Biochemist: A lone cysteine marks this site, in a loop just ahead of an isoleucine and a run of acidic residues. The target is a 4Fe-4S Wbl-type domain-containing protein from Corynebacterium, and its partner is a 90-residue minibinder.

The target sequence: MKANSTTPAPAHTWITDAACIEDDPRDYDVDAPFLRALSEKQLDSTYAWQRITNLKCTACPVAHLCAVDALHHKDIEVFRGGLPMFSRHSRGPSLRRIIEPLLHRVAAGESVEELQTIAFGALLRYVSK

The starting binder: SEEARRALAGLEAKLEALLREYREKLRRAFEAGDRDRADELVQEFYDEVDRILERFLEENPGFDRRLVRHYYRMEIFRKIRKVHQALKDA

This is the structural model for those sequences.
Amino acid sequence: MKANSTTPAPAHTWITDAACIEDDPRDYDVDAPFLRALSEKQLDSTYAWQRITNLKCTACPVAHLCAVDALHHKDIEVFRGGLPMFSRHSRGPSLRRIIEPLLHRVAAGESVEELQTIAFGALLRYVSK
Amino acid sequence: SEEARRALAGLEAKLEALLREYREKLRRAFEAGDRDRADELVQEFYDEVDRILERFLEENPGFDRRLVRHYYRMEIFRKIRKVHQALKDA
Repeated sequence: MKANSTTPAPAHTWITDAACIEDDPRDYDVDAPFLRALSEKQLDSTYAWQRITNLKCTACPVAHLCAVDALHHKDIEVFRGGLPMFSRHSRGPSLRRIIEPLLHRVAAGESVEELQTIAFGALLRYVSK
Repeated sequence: SEEARRALAGLEAKLEALLREYREKLRRAFEAGDRDRADELVQEFYDEVDRILERFLEENPGFDRRLVRHYYRMEIFRKIRKVHQALKDA
């Protein structure tokens, strides 16, 4: 076991620049209220949009590094890089197919706000089918 | 430094032991069909992680508190979410 695989190395110093550094990570869960708001039965597009755009990720100076990390670790049930990383259950794989290409674009340095708009539109179209 | 590496290895060992403990508790809750208890256990795990991290940072004031707290919370919360999901699959 190597210490550098689990130790905060210089490659992780970007974390101190994250807009969410002082927040409880649980505030960034893809939680039941959000999932319910994206369901056909209980669709609440205003709530879902506000949940996405009110994230500190929208203006985070290291959102692209957050996205790289999230893709590497295949995160689930958490917002990373300003986008929701769904679980692998139920509709999750389909929703991930929508999100992951957009998260790659966040990782490439594209605007989080613009990609949130694109992601939201795609999620609404999926749910409304 | 060598002392810092040893301290972090000790922290990591404590967090991994806690994860193993809660993996077993979650497994038992799923065997009993008690999904509400499973949700409670995940929240308890989060609280215990925070207690371990705070104690570590109090005992080791030379570390960057924000970096250590956020990094280890991110890493270990990621692990319990995946354990929880895997049990839902079974």

How do they fit together?

Structural biologist: Every structure and binding effect we discuss is a computed prediction, not a measurement. The binder's third helix runs across the target, from Pro8 and Ile15, past Cys20, to Ile76 and His89. Its second helix meets the target's Arg26.

Biochemist: What does L8F, in the binder's first helix, do?

Structural biologist: Predicted affinity stays about the same. Leu8 rests against the target's Pro8, whereas the bulkier phenylalanine only grazes Thr6 and Thr7. The binder's Leu67 also leaves Pro8, so packing there seems to matter little. The starting design remains the running best.

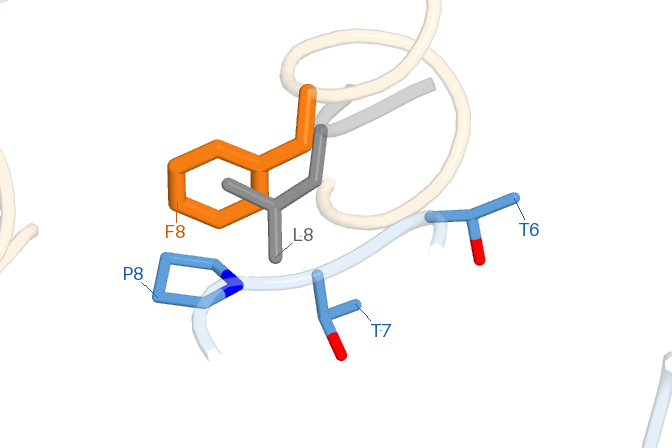
L8F near the target's Thr6, Thr7 and Pro8, with the old side chain gray, the new one orange and target residues blue. In every panel, a dashed line is a polar contact in that particular model; the text follows the consensus of the predictions, so the two can differ.

Biochemist: And Q85E, near the end of the third helix?

Structural biologist: Computed binding hardly moves. Like glutamine, glutamate lies against the target's Ile76 and His89 and hydrogen-bonds to the Arg88 backbone. It adds a salt bridge to Arg88 but sits near the negative Glu77, and those effects may cancel. Gln85 stays.

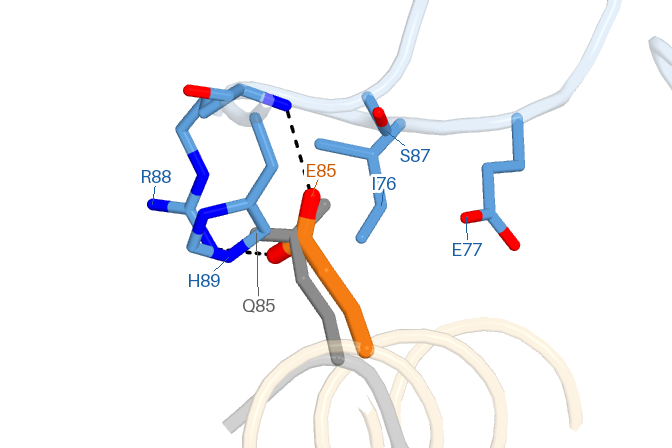
Q85E with the target's Ile76, Glu77, Arg88 and His89.

Biochemist: What about D47T, in the second helix?

Structural biologist: It is predicted to leave the complex about as stable, and is not kept. Threonine gives up the salt bridge to the target's Arg26, and the binder's Gln43 loses its hydrogen bond to that arginine. Apparently neither link is essential here.

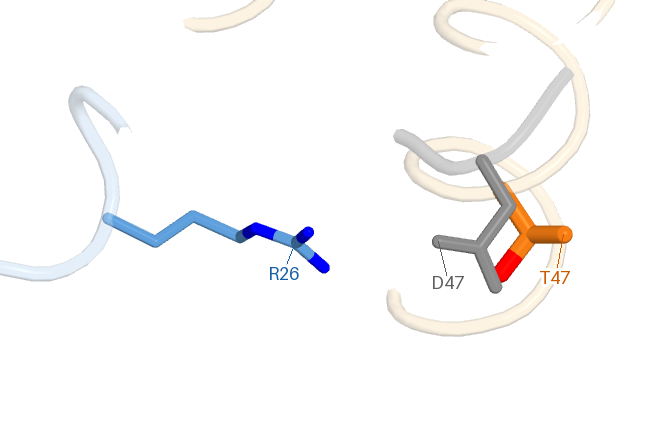
D47T beside the target's Arg26.

Biochemist: How does the design with R78F, in the third helix, fare?

Structural biologist: Predicted affinity decreases sharply, so Arg78 stays. The arginine forms salt bridges with the target's Asp69 and Asp75 and leans on His73, although the positive Arg80 is close. The mutant has no reliable docked arrangement, so I can only infer that a nonpolar ring suits this charged patch poorly.

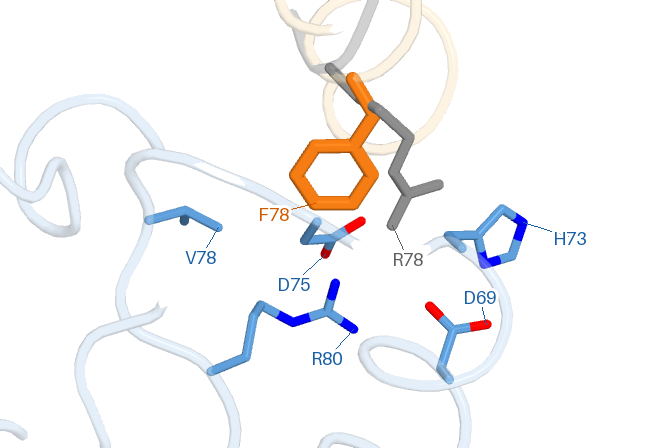
R78F among the target's Asp69, His73, Asp75 and Arg80.

Biochemist: And R78Q at the same position?

Structural biologist: Computed binding is essentially unchanged. Glutamine loses the salt bridges but touches the target's Asp75 and hydrogen-bonds to the Ile76 backbone, while the binder's Arg81 gains a hydrogen bond to the target's Glu77 backbone. Those bonds, with less repulsion from the target's Arg80, may compensate. The running best is still the starting design.

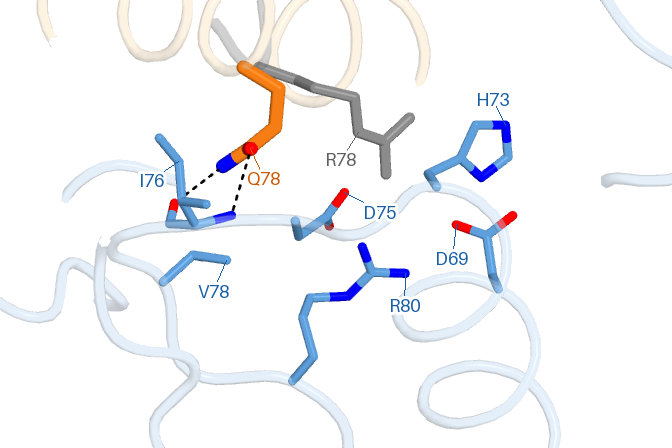
R78Q with the target's Asp69, Asp75, Ile76 and Arg80.

Biochemist: What happens with V68E, earlier in that helix?

Structural biologist: It is predicted to stabilize the complex, and this design becomes the running best. Valine has no consistent contact with the target, while glutamate just brushes His12. The neighboring binder residue Leu67 also trades the target's Pro8 for His12. A polar partner for the histidine may help seat this end of the helix, though the direct contact is faint.

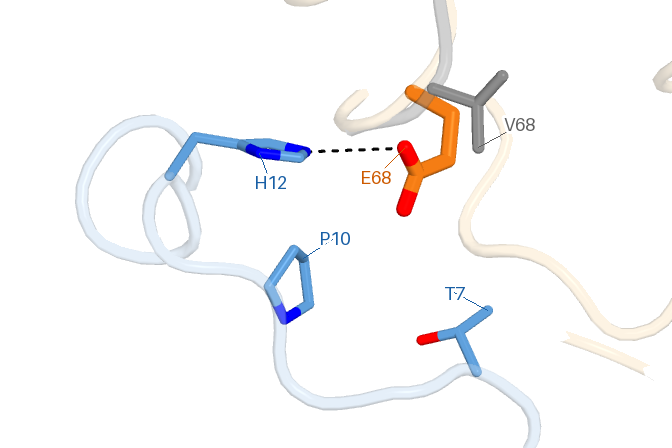
V68E near the target's Thr7, Pro10 and His12.

Biochemist: With Glu68 carried forward, what does R78K do?

Structural biologist: Computed binding goes down steeply, and the mutation is dropped. The binder can no longer be placed with confidence. Lysine keeps the charge that faces the target's Asp69 and Asp75, so charge alone is insufficient. Arginine and glutamine both end in flat, branched hydrogen-bonding groups, which may fit where lysine's amine does not.

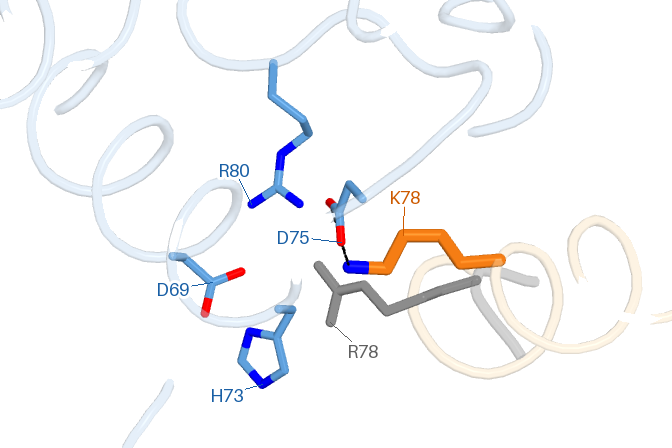
R78K facing the target's Asp69, His73, Asp75 and Arg80.

Biochemist: How about E68S?

Structural biologist: That is predicted to destabilize the complex greatly, so Glu68 stays. Serine loses the light touch on the target's His12. Farther away, the binder's Arg73 loses its salt bridge to the target's Asp24, and its Arg81 loses a hydrogen bond to the Ile76 backbone. Glutamate's reach or charge may steady the helix as neither serine nor valine does, but its own contact hardly explains so large an effect.

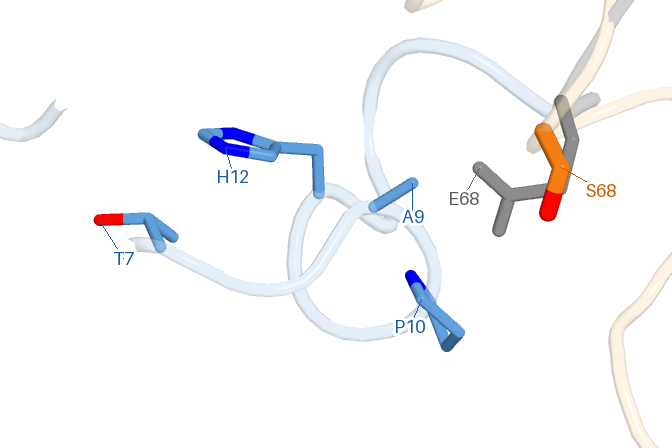
E68S near the target's Ala9, Pro10 and His12.

Biochemist: What does K25L, in the first helix, bring?

Structural biologist: No appreciable change in predicted affinity. Neither side chain has a lasting contact with the target. Elsewhere, the binder's Arg81 exchanges its hydrogen bond to the target's Ile76 backbone for packing against that residue. The running best keeps Lys25.

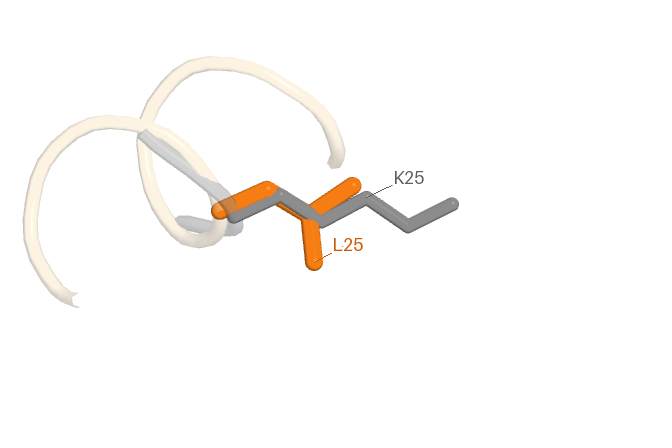
K25L, with no target residue near enough to be drawn.

Biochemist: And M74E, midway along the third helix?

Structural biologist: Predicted affinity decreases a great deal, and Met74 is retained. Methionine lightly touches the target's Ile15, Asp69 and Arg80, whereas glutamate lies against Pro25. The binder's Tyr71 comes off Ile15, and packing on the target's His89 loosens, despite a new salt bridge from the binder's Lys88 to Glu77. A carboxylate is probably unwelcome between a hydrophobic side chain and another acid.

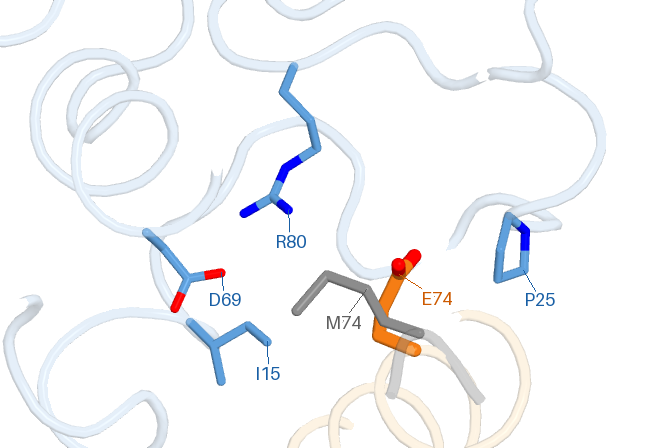
M74E with the target's Ile15, Pro25, Asp69 and Arg80.

Biochemist: What is the outcome for R78H?

Structural biologist: Computed binding goes far down, so arginine stays. There is no trustworthy model of the bound mutant. Histidine is polar, but its short, rigid ring may be unable to reproduce either arginine's bridges to the target's Asp69 and Asp75 or glutamine's backbone hydrogen bond.

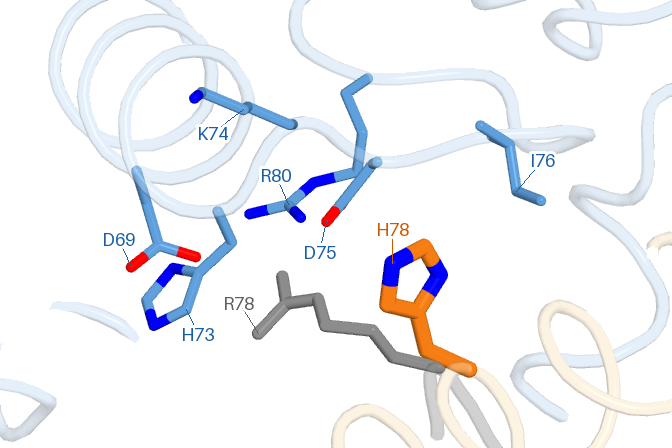
R78H among the target's Asp69, His73, Asp75 and Ile76.

Biochemist: How does Q85R fare?

Structural biologist: Predicted affinity increases, and Arg85 joins Glu68 in the running best. Arginine keeps glutamine's packing against the target's Ile76, Ser87 and His89, and replaces hydrogen bonds to Arg88 and His89 with a salt bridge to Glu77. Glutamate packs similarly here without a gain, so complementing Glu77 is the likely benefit.

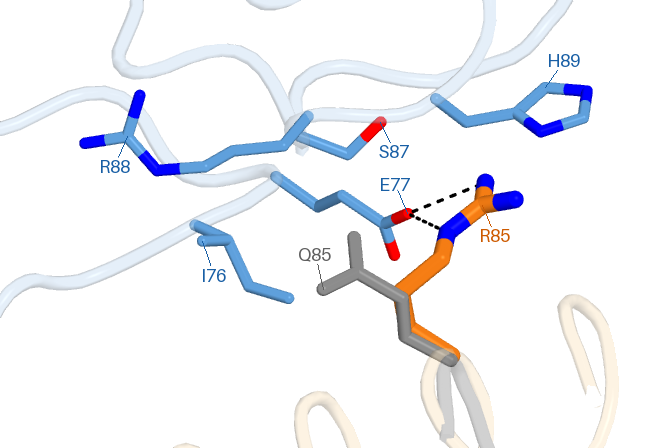
Q85R with the target's Ile76, Glu77, Ser87 and His89.

Biochemist: What about H70M, also in the third helix?

Structural biologist: The mutation is predicted to destabilize the complex severely and is set aside. His70 nestles against the target's Ile15, Cys20 and Ile21. Methionine might seem suited to those hydrophobic neighbors, yet the binder's placement becomes uncertain. The ring's shape or polarity may matter, but there are no dependable new contacts to tell us.

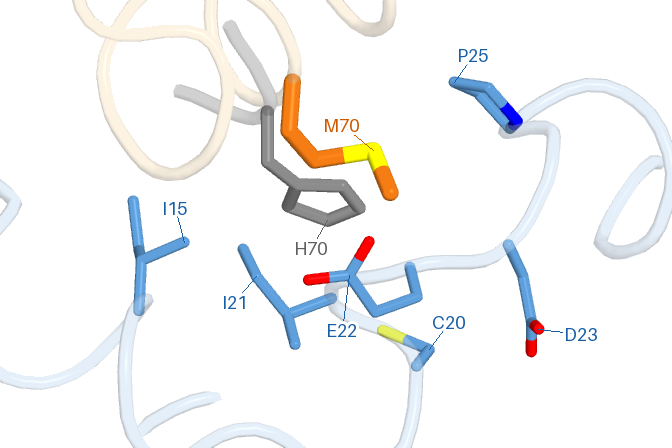
H70M beside the target's Ile15, Cys20 and Ile21.

Biochemist: And M74G?

Structural biologist: Computed binding goes down heavily, so Met74 remains. Its light contacts with the target's Ile15, Asp69 and Arg80 give little warning of this, and the mutant's docking is unreliable. Glycine removes the side chain and tends to weaken helices. Together with the glutamate result, this suggests a need for nonpolar bulk here.

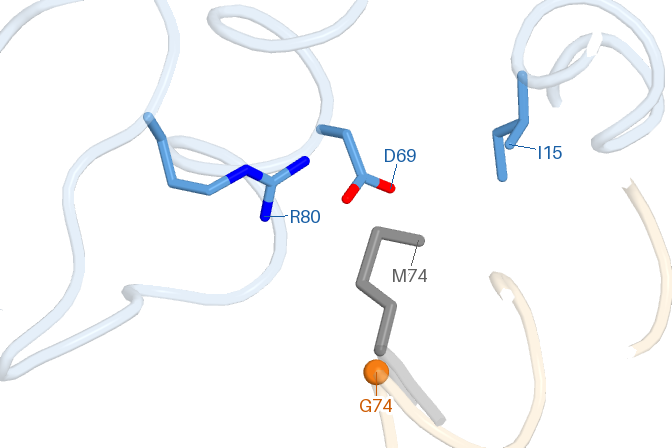
M74G laid onto the earlier design's pose, with the target's Ile15, Asp69 and Arg80.

Biochemist: What does R73Q do next door?

Structural biologist: It brings a large decrease in predicted affinity and is not kept. Arg73 lies against the target's Asp24 and Pro25 and forms a salt bridge with the aspartate, while glutamine holds no steady contact. The binder shifts, its Leu67 leaves the target's Thr13, and its Glu68 loses the hydrogen bond to His12 seen in the running best. Arg73 probably helps fix the helix's position.

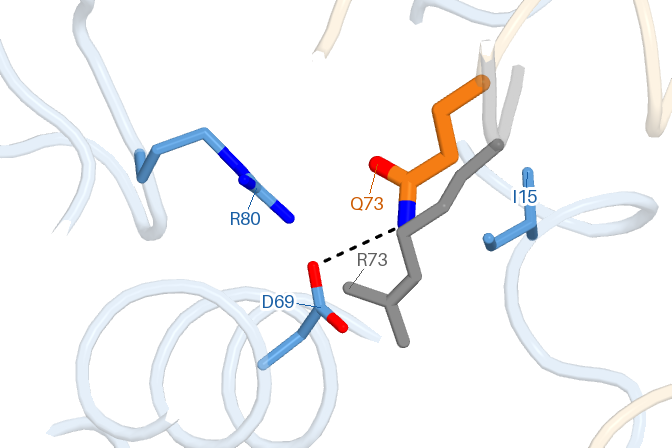
R73Q, with the old binder laid onto the new pose, and the target's Ile15, Asp69 and Arg80.

Biochemist: How about K82R, farther along the helix?

Structural biologist: It is predicted to destabilize the complex strongly, and Lys82 stays. Both side chains hydrogen-bond to the backbone of the target's His73. Arginine gains a salt bridge to Asp75 but loses lysine's packing against Ile76, and the binder's distant Glu68 loses its hydrogen bond to His12. The larger head group may disturb the fit by more than a salt bridge repays.

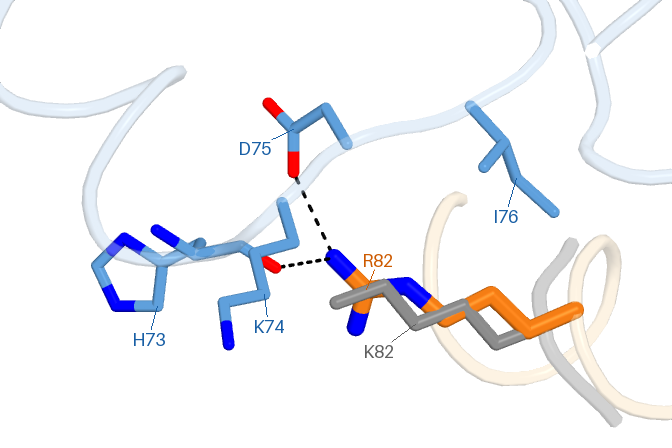
K82R with the target's His73, Lys74, Asp75 and Ile76.

Biochemist: And Y46R, in the second helix?

Structural biologist: Computed binding goes up, making this design the running best. Like tyrosine, arginine rests against the target's Arg26, and it also forms a salt bridge with Asp29. The binder's Asp50 gains a salt bridge to Arg26 too. The nearby acids plausibly let the arginines sit together in a network of alternating charges.

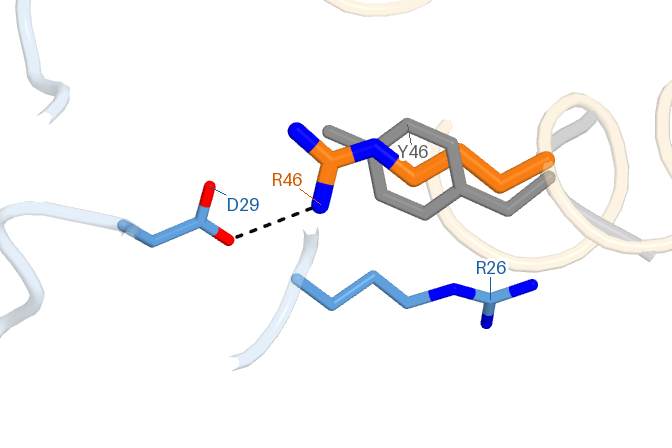
Y46R beside the target's Arg26 and Asp29.

Biochemist: Which design is best overall?

Structural biologist: The one carrying Y46R, V68E and Q85R. Its predicted affinity is far above the starting design's, and its interface is modelled with confidence.

Its sequence: SEEARRALAGLEAKLEALLREYREKLRRAFEAGDRDRADELVQEFRDEVDRILERFLEENPGFDRRLERHYYRMEIFRKIRKVHRALKDA

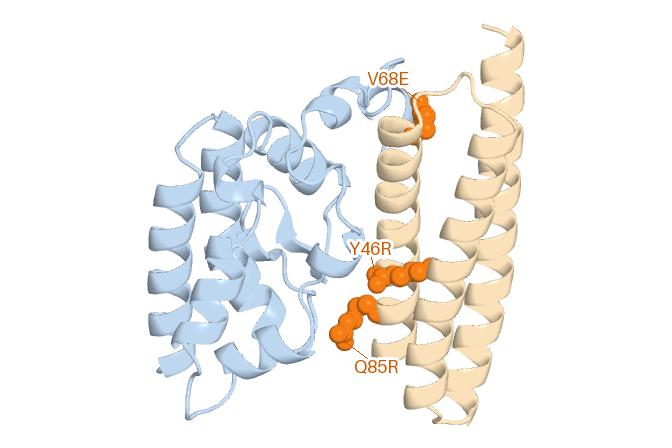
The whole complex, target pale blue and binder pale orange, with the Y46R, V68E and Q85R side chains as orange spheres.

Biochemist: So what does this target want from a binder?

Structural biologist: The predictions favor a closely fitted third helix. It carries His70 against the target's Ile15, Cys20 and Ile21, Arg73 paired with Asp24, nonpolar Met74 beside Ile15, and Lys82 along Ile76. Binder position 78 appears to need a flexible side chain with a branched polar tip near the target's Asp75, either arginine or, at least in the starting design, glutamine.

Around that core, they favor long, charged side chains that reach polar partners on the target: Arg46 for Asp29, Glu68 for His12 and Arg85 for Glu77. The mutations at binder positions 8, 25 and 47 make little computed difference.

They disfavor serine at binder position 68, methionine at 70, glutamine at 73, glutamate or glycine at 74, and phenylalanine or histidine at 78. They also argue against treating lysine and arginine as interchangeable, since both R78K and K82R preserve charge yet sharply decrease predicted affinity.